# A nanobody against a bacterial NADAR domain protein

The target is a NADAR domain-containing protein from bacteria, and the sequence here may be just one domain of it. The binder is a 118-residue nanobody (VHH).

Target sequence: MRRIGNITAFFGAADVLSNWHPCHFTYHEVAFTSTEQFMMYAKAMLFDDHDTASKILAASLPREQKRLGRAVRGFDNASWERCRESIMFVGCREKFRQNAELAAVLRDTGSSVLVEASPYDRIWGVGLGETDPRLADSSNWQGLNLLGKTLMRVRDVLFPQ

Starting nanobody: EVQLQESGGGLVQAGGSLRLSCAASGSFLGLYRSGWYRQAPGKQREVVAVISVTEKINYVDSVKGRFTISRDNAKNTVYLQMNSLKPEDTAVYYCNVRELLARAKGEWGKGTLVTVSS

The predicted pose of the binder on its target:
């Protein structure tokens, strides 16, 4: 994690705020090892692809979980776009609610703007890497930062001021 | 935890219309499979209409063309528009919602009575 003025930028599995960070949480009696696994499992269940959902739960690596999520049968982008932020909120909320040491890292970001500094992801991240000087000014961002926005919502719910 | 409030039931003459509402609080209904069920006196509860999380819709044959289920995500509410009502539609109507990833039964409303007079 890197602080840039009022911005906290994060990227990669070593960062607690990353969807690829190893954790353990349960939701409706199903166990998850990352937020990525939760997201891809929920995506498969959204489109009734139970075979892919089972493979996602059996996959230990976020890279494989993501690959399986790209193969979900019956995918409809309009339905996914309508649901994906609510799904991410539930996954992130449970990750931090069930893991006090991880929740402390989220709390300690204070009121800073959380940014997924991914050069590859323009939906969940900002399309700029952690070392890109353009991160400092949000007018330069190349992505929606839906993960950063979701994490700020979860921070507000778990640590109300 | 989702909480449900049903409304819109009442007495109506055959051929008339009613609109049932099921307002949810505590969770976003867009992640829920939602449905309307009914139970006539002395009968088992039966499905009337279901709308999936992806907005696929199914009706029991006896109401097709007369009833329309819909979900308004901005109002967090599921509706059942009931047109061309018949005496055999007389029942207590129940809302049920079940979250996308839940494996158990969903949450039920308390029901609203619809009486269709001849």
């Amino acid at each position: 994690m890197r602080r840039i003025g009022n911005i906290t930028a994060f990227f990669g599995a070593a960062d607690v705020l990353s969807n690829w960070h190893p954790c353990h949480f349960t939701y409706h009696e199903v166990a998850f090892t990352s937020t990525e696994q939760f997201m891809m499992y929920a995506k498969a269940m959204l489109f009734d692809d139970h075979d892919t959902a089972s493979k996602i739960l059996a996959a230990s690596l976020p890279r494989e979980q993501k690959r399986l999520g790209r193969a979900v049968r019956g995918f409809d982008n309009a339905s996914w776009e309508r649901c994906r932020e609510s799904i991410m909120f539930v996954g992130c909320r449970e990750k931090f609610r069930q893991n006090a040491e991880l929740a402390a890292v989220l709390r300690d970001t204070g009121s800073s703007v959380l940014v997924e500094a991914s050069p590859y992801d323009r939906i969940w991240g900002v399309g700029l890497g952690e070392t890109d000087p353009r991160l400092a000014d949000s007018s330069n961002w190349q992505g929606l930062n839906l993960l950063g926005k979701t994490l700020m919502r979860v921070r507000d719910v778990l640590f109300p001021q | 935890e989702v909480q449900l409030q049903e409304s819109g039931g009442g007495l109506v003459q055959a051929g008339g219309s009613l609109r049932l509402s099921c307002a949810a609080s505590g969770s976003f209904l867009g992640l829920y499979r939602s449905g309307w069920y009914r139970q006539a006196p002395g009968k088992q509860r039966e499905v009337v209409a279901v709308i999936s999380v992806t907005e696929k819709i199914n009706y029991v044959d006896s109401v097709k063309g007369r009833f329309t289920i819909s979900r308004d995500n901005a109002k967090n509410t599921v509706y059942l528009q009931m047109n061309s009502l018949k005496p055999e539609d007389t029942a207590v109507y129940y809302c049920n919602v079940r979250e996308l990833l839940a494996r158990a039964k969903g949450e039920w409303g308390k029901g609203t009575l619809v009486t269709v007079s001849s």

The site is mostly helical. One stretch of the target carries F38, Y41, A42, M45, L46 and F47, another carries S79, R82, C83, S86 and I87, and Y27 and H28 come from a strand and its adjoining loop. Numbering is sequential along each chain and follows no antibody scheme.

All structures and binding changes here are computed predictions, and none is measured. Each trial makes one swap in the best design so far and is compared with that design.

## CDR1 and the helix bearing C83

Variant L31G is predicted to be strongly affinity-lowering. In the starting design, this CDR1 leucine rests against the target's C83, S86 and I87. Glycine leaves no side chain to cover that patch, and the variant has no reliably modelled position on the target. Lost packing and a looser loop may both contribute.

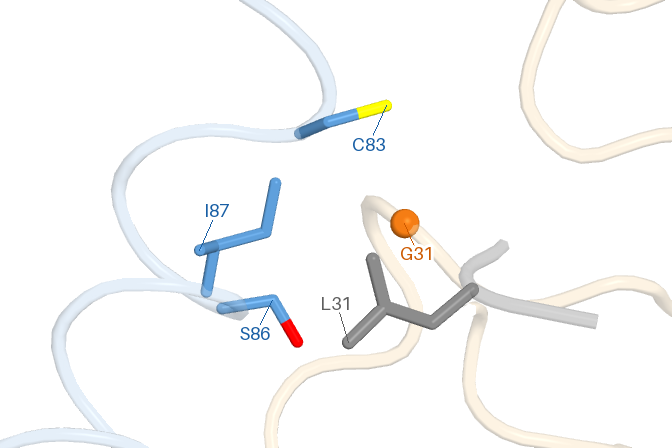
L31G beside the target's C83, S86 and I87, with the old side chain gray, the new one orange and target residues blue. In every panel, a dashed line is a polar contact in that particular model; the text goes by what most predictions agree on, which may be fewer bonds.

The short version for L31H: worse predicted binding. Histidine donates or accepts hydrogen bonds readily, and here it forms one with the backbone of the target's R82 while lying against R82 and C83. It gives up leucine's contacts with S86 and I87, which the new bond apparently cannot repay.

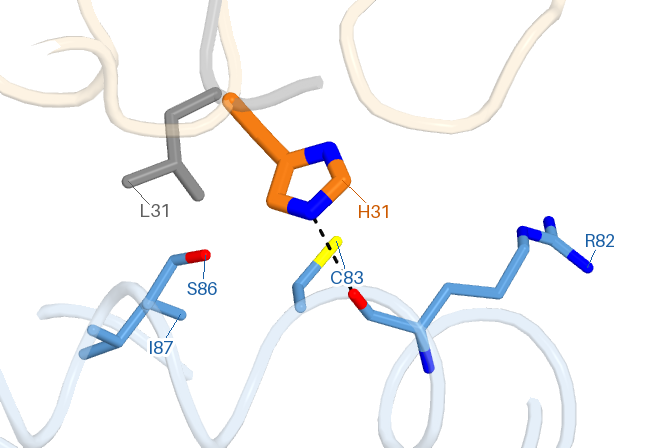
L31H with the target's R82, C83, S86 and I87.

## CDR3 and the surface around Y27

If E99T is made, binding to the target is expected to be much poorer. The CDR3 glutamate hydrogen-bonds to the target's Y27 and H28 and also leans on Y27. With threonine, the arrangement of the complex becomes uncertain. Although polar, threonine is shorter and uncharged, so it probably cannot stand in for the carboxylate.

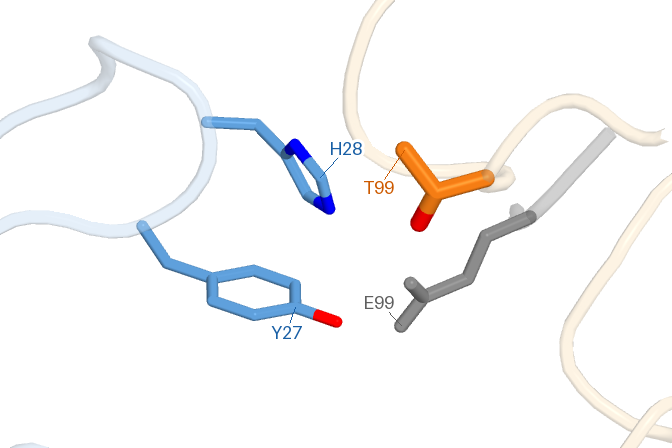
E99T with the target's Y27 and H28.

Variant L101I is predicted to be affinity-lowering. The binder's L101 sits in a largely hydrophobic pocket formed by the target's Y27, F38, Y41, A42 and M45. Isoleucine keeps the other contacts but loses M45, and a new hydrogen bond from the binder's T54 backbone to the target's R82 does not make up the difference. Isoleucine is the same size as leucine but branches closer to the backbone, suggesting that the pocket is sensitive to shape.

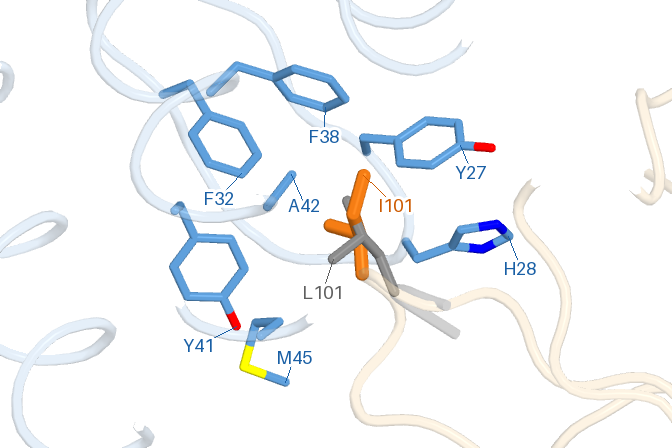
L101I among target residues including Y27, F38, Y41, A42 and M45.

The short version for L101R: much worse predicted binding. No dependable complex emerges once arginine replaces the leucine. A long, charged side chain is presumably a poor match for a pocket whose aromatic and nonpolar lining offers no opposite charge.

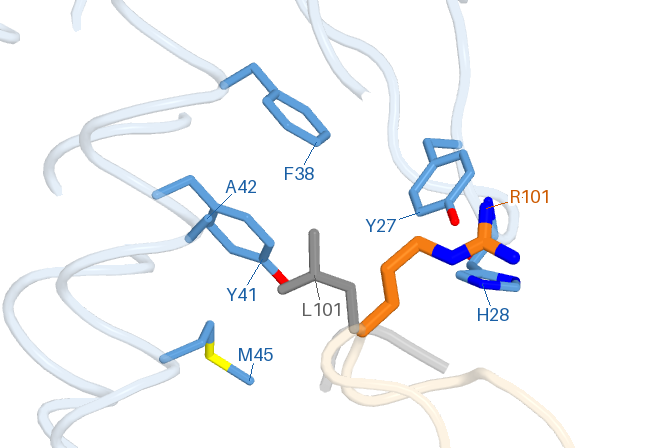
L101R laid onto the earlier design's pose, with target residues including Y27, F38, Y41 and M45.

If L101N is made, binding is expected to be far poorer. Asparagine has roughly leucine's outline but ends in a polar amide, and the nanobody's placement is again unresolved. Burying an amide means stripping away its water, so the pocket seems to need hydrophobicity as well as shape.

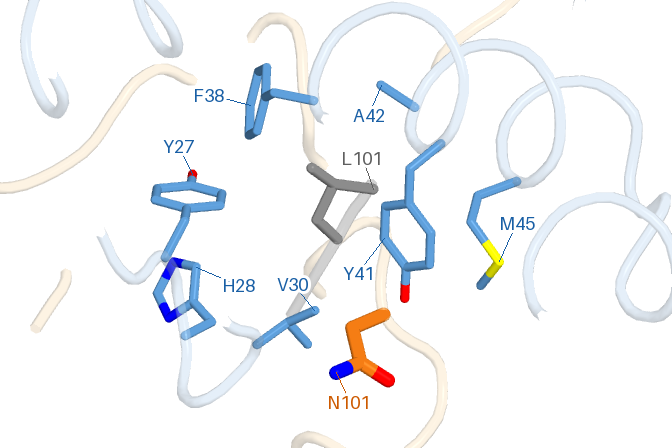
L101N among target residues including Y27, F38, Y41, A42 and M45.

## Contacts across the three loops

Variant G30F is predicted to be affinity-preserving. The CDR1 glycine only grazes the target's C83, whereas phenylalanine settles against S86. There is evidently room for a ring, but laying it on a small polar residue seems to earn little. The swap is not carried forward.

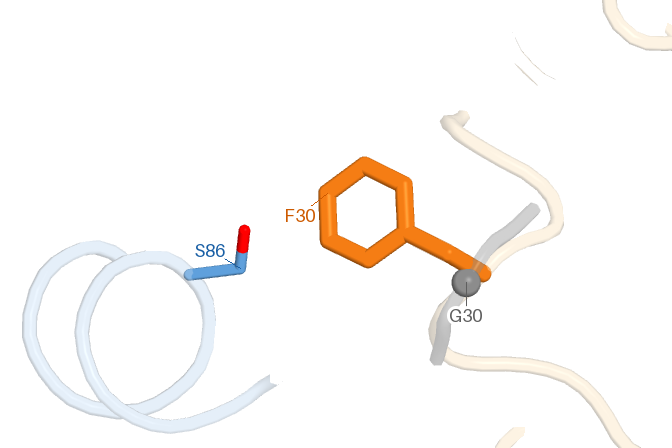
G30F with the target's S86.

The short version for V53A: worse predicted binding. This CDR2 valine presses against the target's L46. Alanine merely brushes L46 and C83, and the nanobody shifts on the target. Valine's extra bulk probably helps seat the loop on this nonpolar surface.

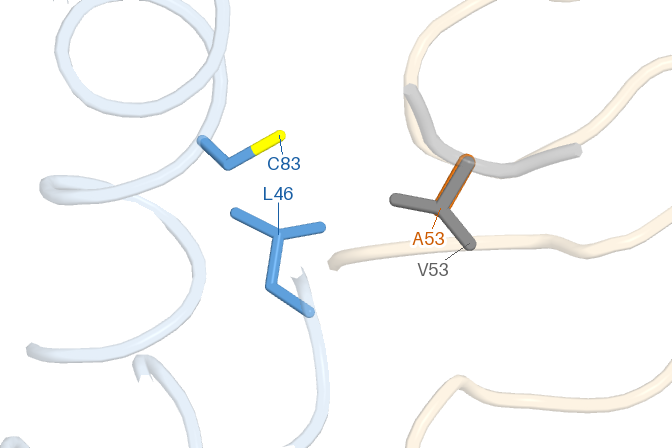
V53A with the target's L46 and C83.

If T54F is made, binding is expected to be much poorer. The CDR2 threonine nestles against the target's L46, F47 and S79, while the phenylalanine variant yields no trustworthy bound structure. Hydrophobic neighbors might seem to invite a ring, but a broad, rigid one may not fit between them.

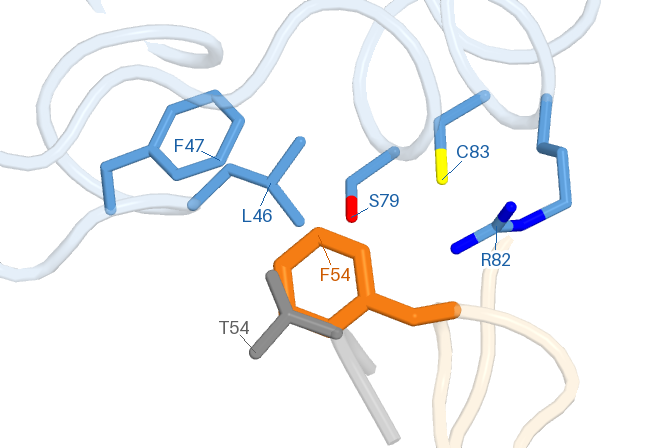
T54F with the target's L46, F47, S79, R82 and C83.

Variant L101P is predicted to be strongly affinity-lowering. Leucine's fit in the pocket around the target's F38 and Y41 gives way to a complex that cannot be modelled with confidence. Proline is nonpolar, but it has little reach and constrains the backbone, so it may both underfill the pocket and distort CDR3.

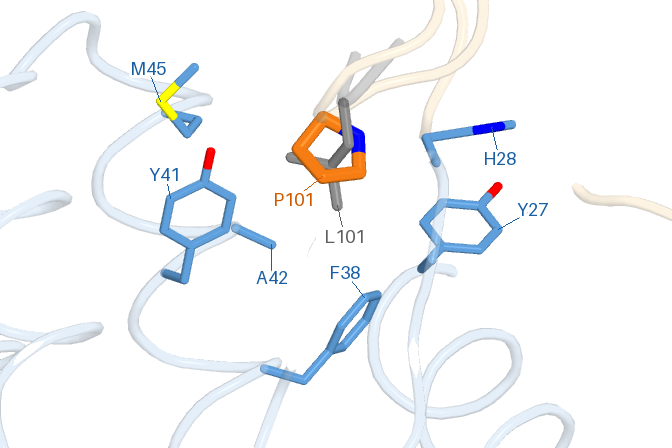
L101P among target residues including Y27, F38, Y41, A42 and M45.

The short version for L31F: worse predicted binding. Where leucine covers the target's C83, S86 and I87, phenylalanine finds no consistent contact, and the binder changes position. Hydrophobicity alone appears insufficient here, perhaps because a flat ring cannot follow the helix surface as leucine does.

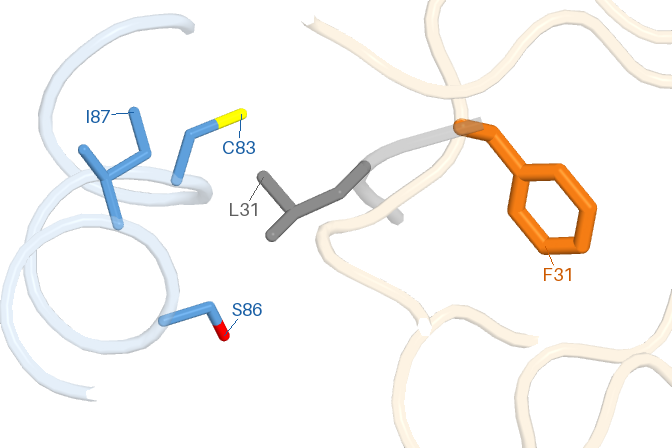
L31F with the target's C83, S86 and I87.

## CDR3 beside L46 and H28

If L100A is made, binding is expected to be poorer. The binder's L100 lies against the target's L46, which alanine hardly reaches. The nanobody moves, and its neighboring L101 picks up L46 while losing the target's Y41 and M45. This suggests that L100 both supplies packing and keeps L101 aimed into its pocket.

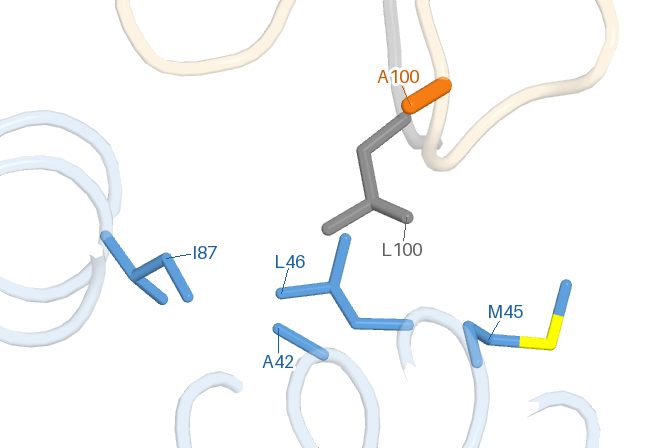
L100A with the target's A42, M45, L46 and I87.

Variant L100R is predicted to be strongly affinity-lowering. Arginine replaces the leucine that meets the target's L46, and no convincing binding mode is found. Side-chain bulk is evidently not enough, and the likely problem is a charge placed in a nonpolar part of the interface.

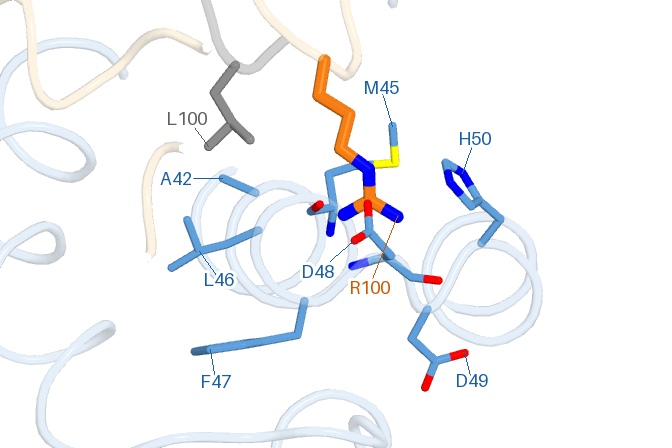
L100R laid onto the earlier design's pose, with target residues including M45, L46, F47 and D48.

The short version for E99R: far worse predicted binding. Glutamate accepts hydrogen bonds at the target's Y27 and H28, whereas arginine is longer, positive and a donor. The modelled complex becomes unreliable. Together with the threonine result, this points to a need for an acceptor with the right reach.

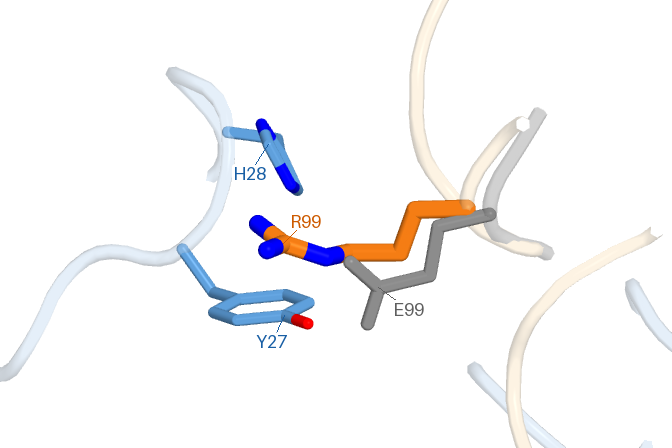
E99R with the target's Y27 and H28.

## The CDR1 and CDR2 side of the interface

If G30N is made, binding is expected to be better. In place of glycine's glancing contact with the target's C83, asparagine hydrogen-bonds to the R82 backbone and to S86. The binder's F28 also gains contact with the target's F89. An amide can both donate and accept, which plausibly suits these polar groups better than the phenylalanine ring does. G30N is carried forward into the best design so far.

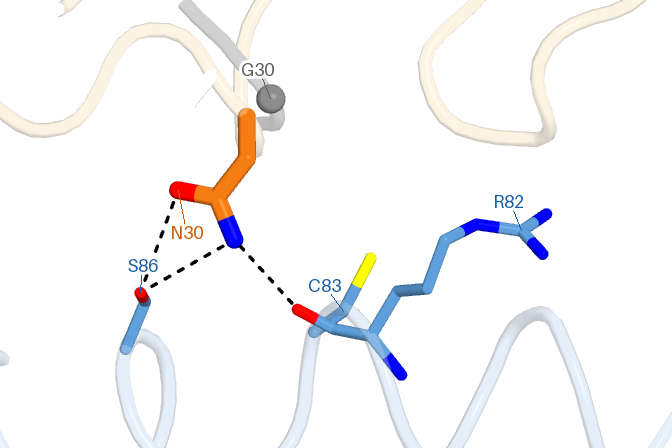
G30N with the target's R82, C83 and S86.

Variant T54R, made on top of G30N, is predicted to be affinity-enhancing. Arginine keeps threonine's packing against the target's L46, F47 and S79, and adds a hydrogen bond to the L46 backbone and a salt bridge with D48. Unlike phenylalanine, it is slender and flexible, which probably lets its stem lie along the nonpolar surface while its charged tip reaches polar partners. The best design so far becomes G30N+T54R.

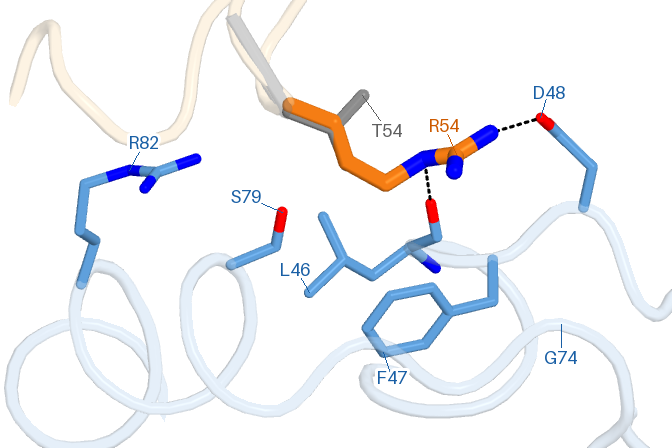
T54R with target residues including L46, F47, D48, S79 and R82.

The short version for L31V: worse predicted binding than G30N+T54R. Valine holds on to the target's C83 and I87 but loses S86, and the binder's F28 loses contact with the target's V90. The shorter side chain seems to cover less of the helix and may also change how CDR1 sits. Leucine stays.

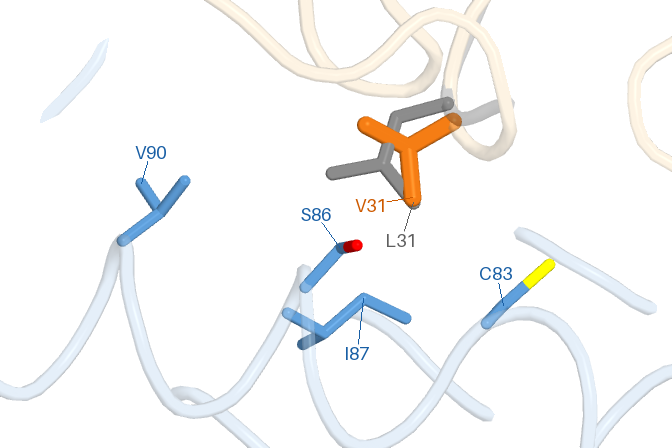
L31V with the target's C83, S86, I87 and V90.

If G26L is added to G30N+T54R, binding is expected to be better. Neither glycine nor leucine at this CDR1 position makes a lasting contact with the target, so the contacts do not explain the gain. Replacing a flexible glycine might steady the loop, but that is conjecture. The swap is kept.

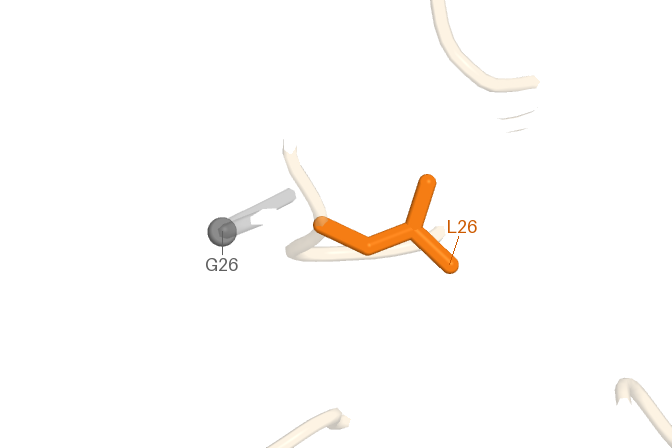
G26L, with no target residue close enough to be drawn.

## The whole interface

The best design overall is G26L+G30N+T54R. Its predicted binding is far better than that of the starting nanobody, and its interface is modelled with confidence.

Final nanobody: EVQLQESGGGLVQAGGSLRLSCAASLSFLNLYRSGWYRQAPGKQREVVAVISVREKINYVDSVKGRFTISRDNAKNTVYLQMNSLKPEDTAVYYCNVRELLARAKGEWGKGTLVTVSS

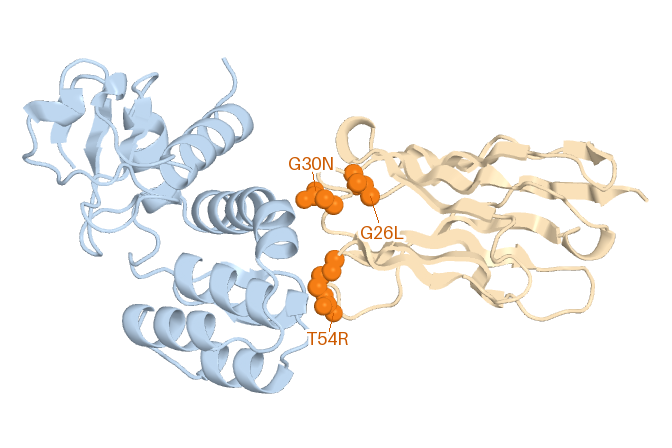
The final complex, with the target pale blue, the binder pale orange and the side chains that differ from the start as orange spheres.

The predictions favor a close-fitting aliphatic core. Binder L101 fills the target pocket of Y27, F38, Y41, A42 and M45, where even isoleucine falls short. Binder L100 and V53 cover the target's L46, and binder L31 spans the target's C83, S86 and I87. Nearby, the binder's F28 lies on the target's S86, F89 and V90, although no trial tests that residue.

Around this core, the predictions favor polar side chains with specific partners: glutamate at binder position 99 for the target's Y27 and H28, asparagine at 30 for the R82 backbone and S86, and arginine at 54 for the L46 backbone and D48. Leucine at binder position 26 is also favored, without a clear reason.

They argue against shrinking the binder's packing residues, putting rings at 31 or 54, and replacing the glutamate at 99 with threonine or arginine. They also disfavor arginine at 100 or 101, and asparagine or proline at 101. In these models, the target rewards a new charge where an opposite charge is within reach and the existing packing survives.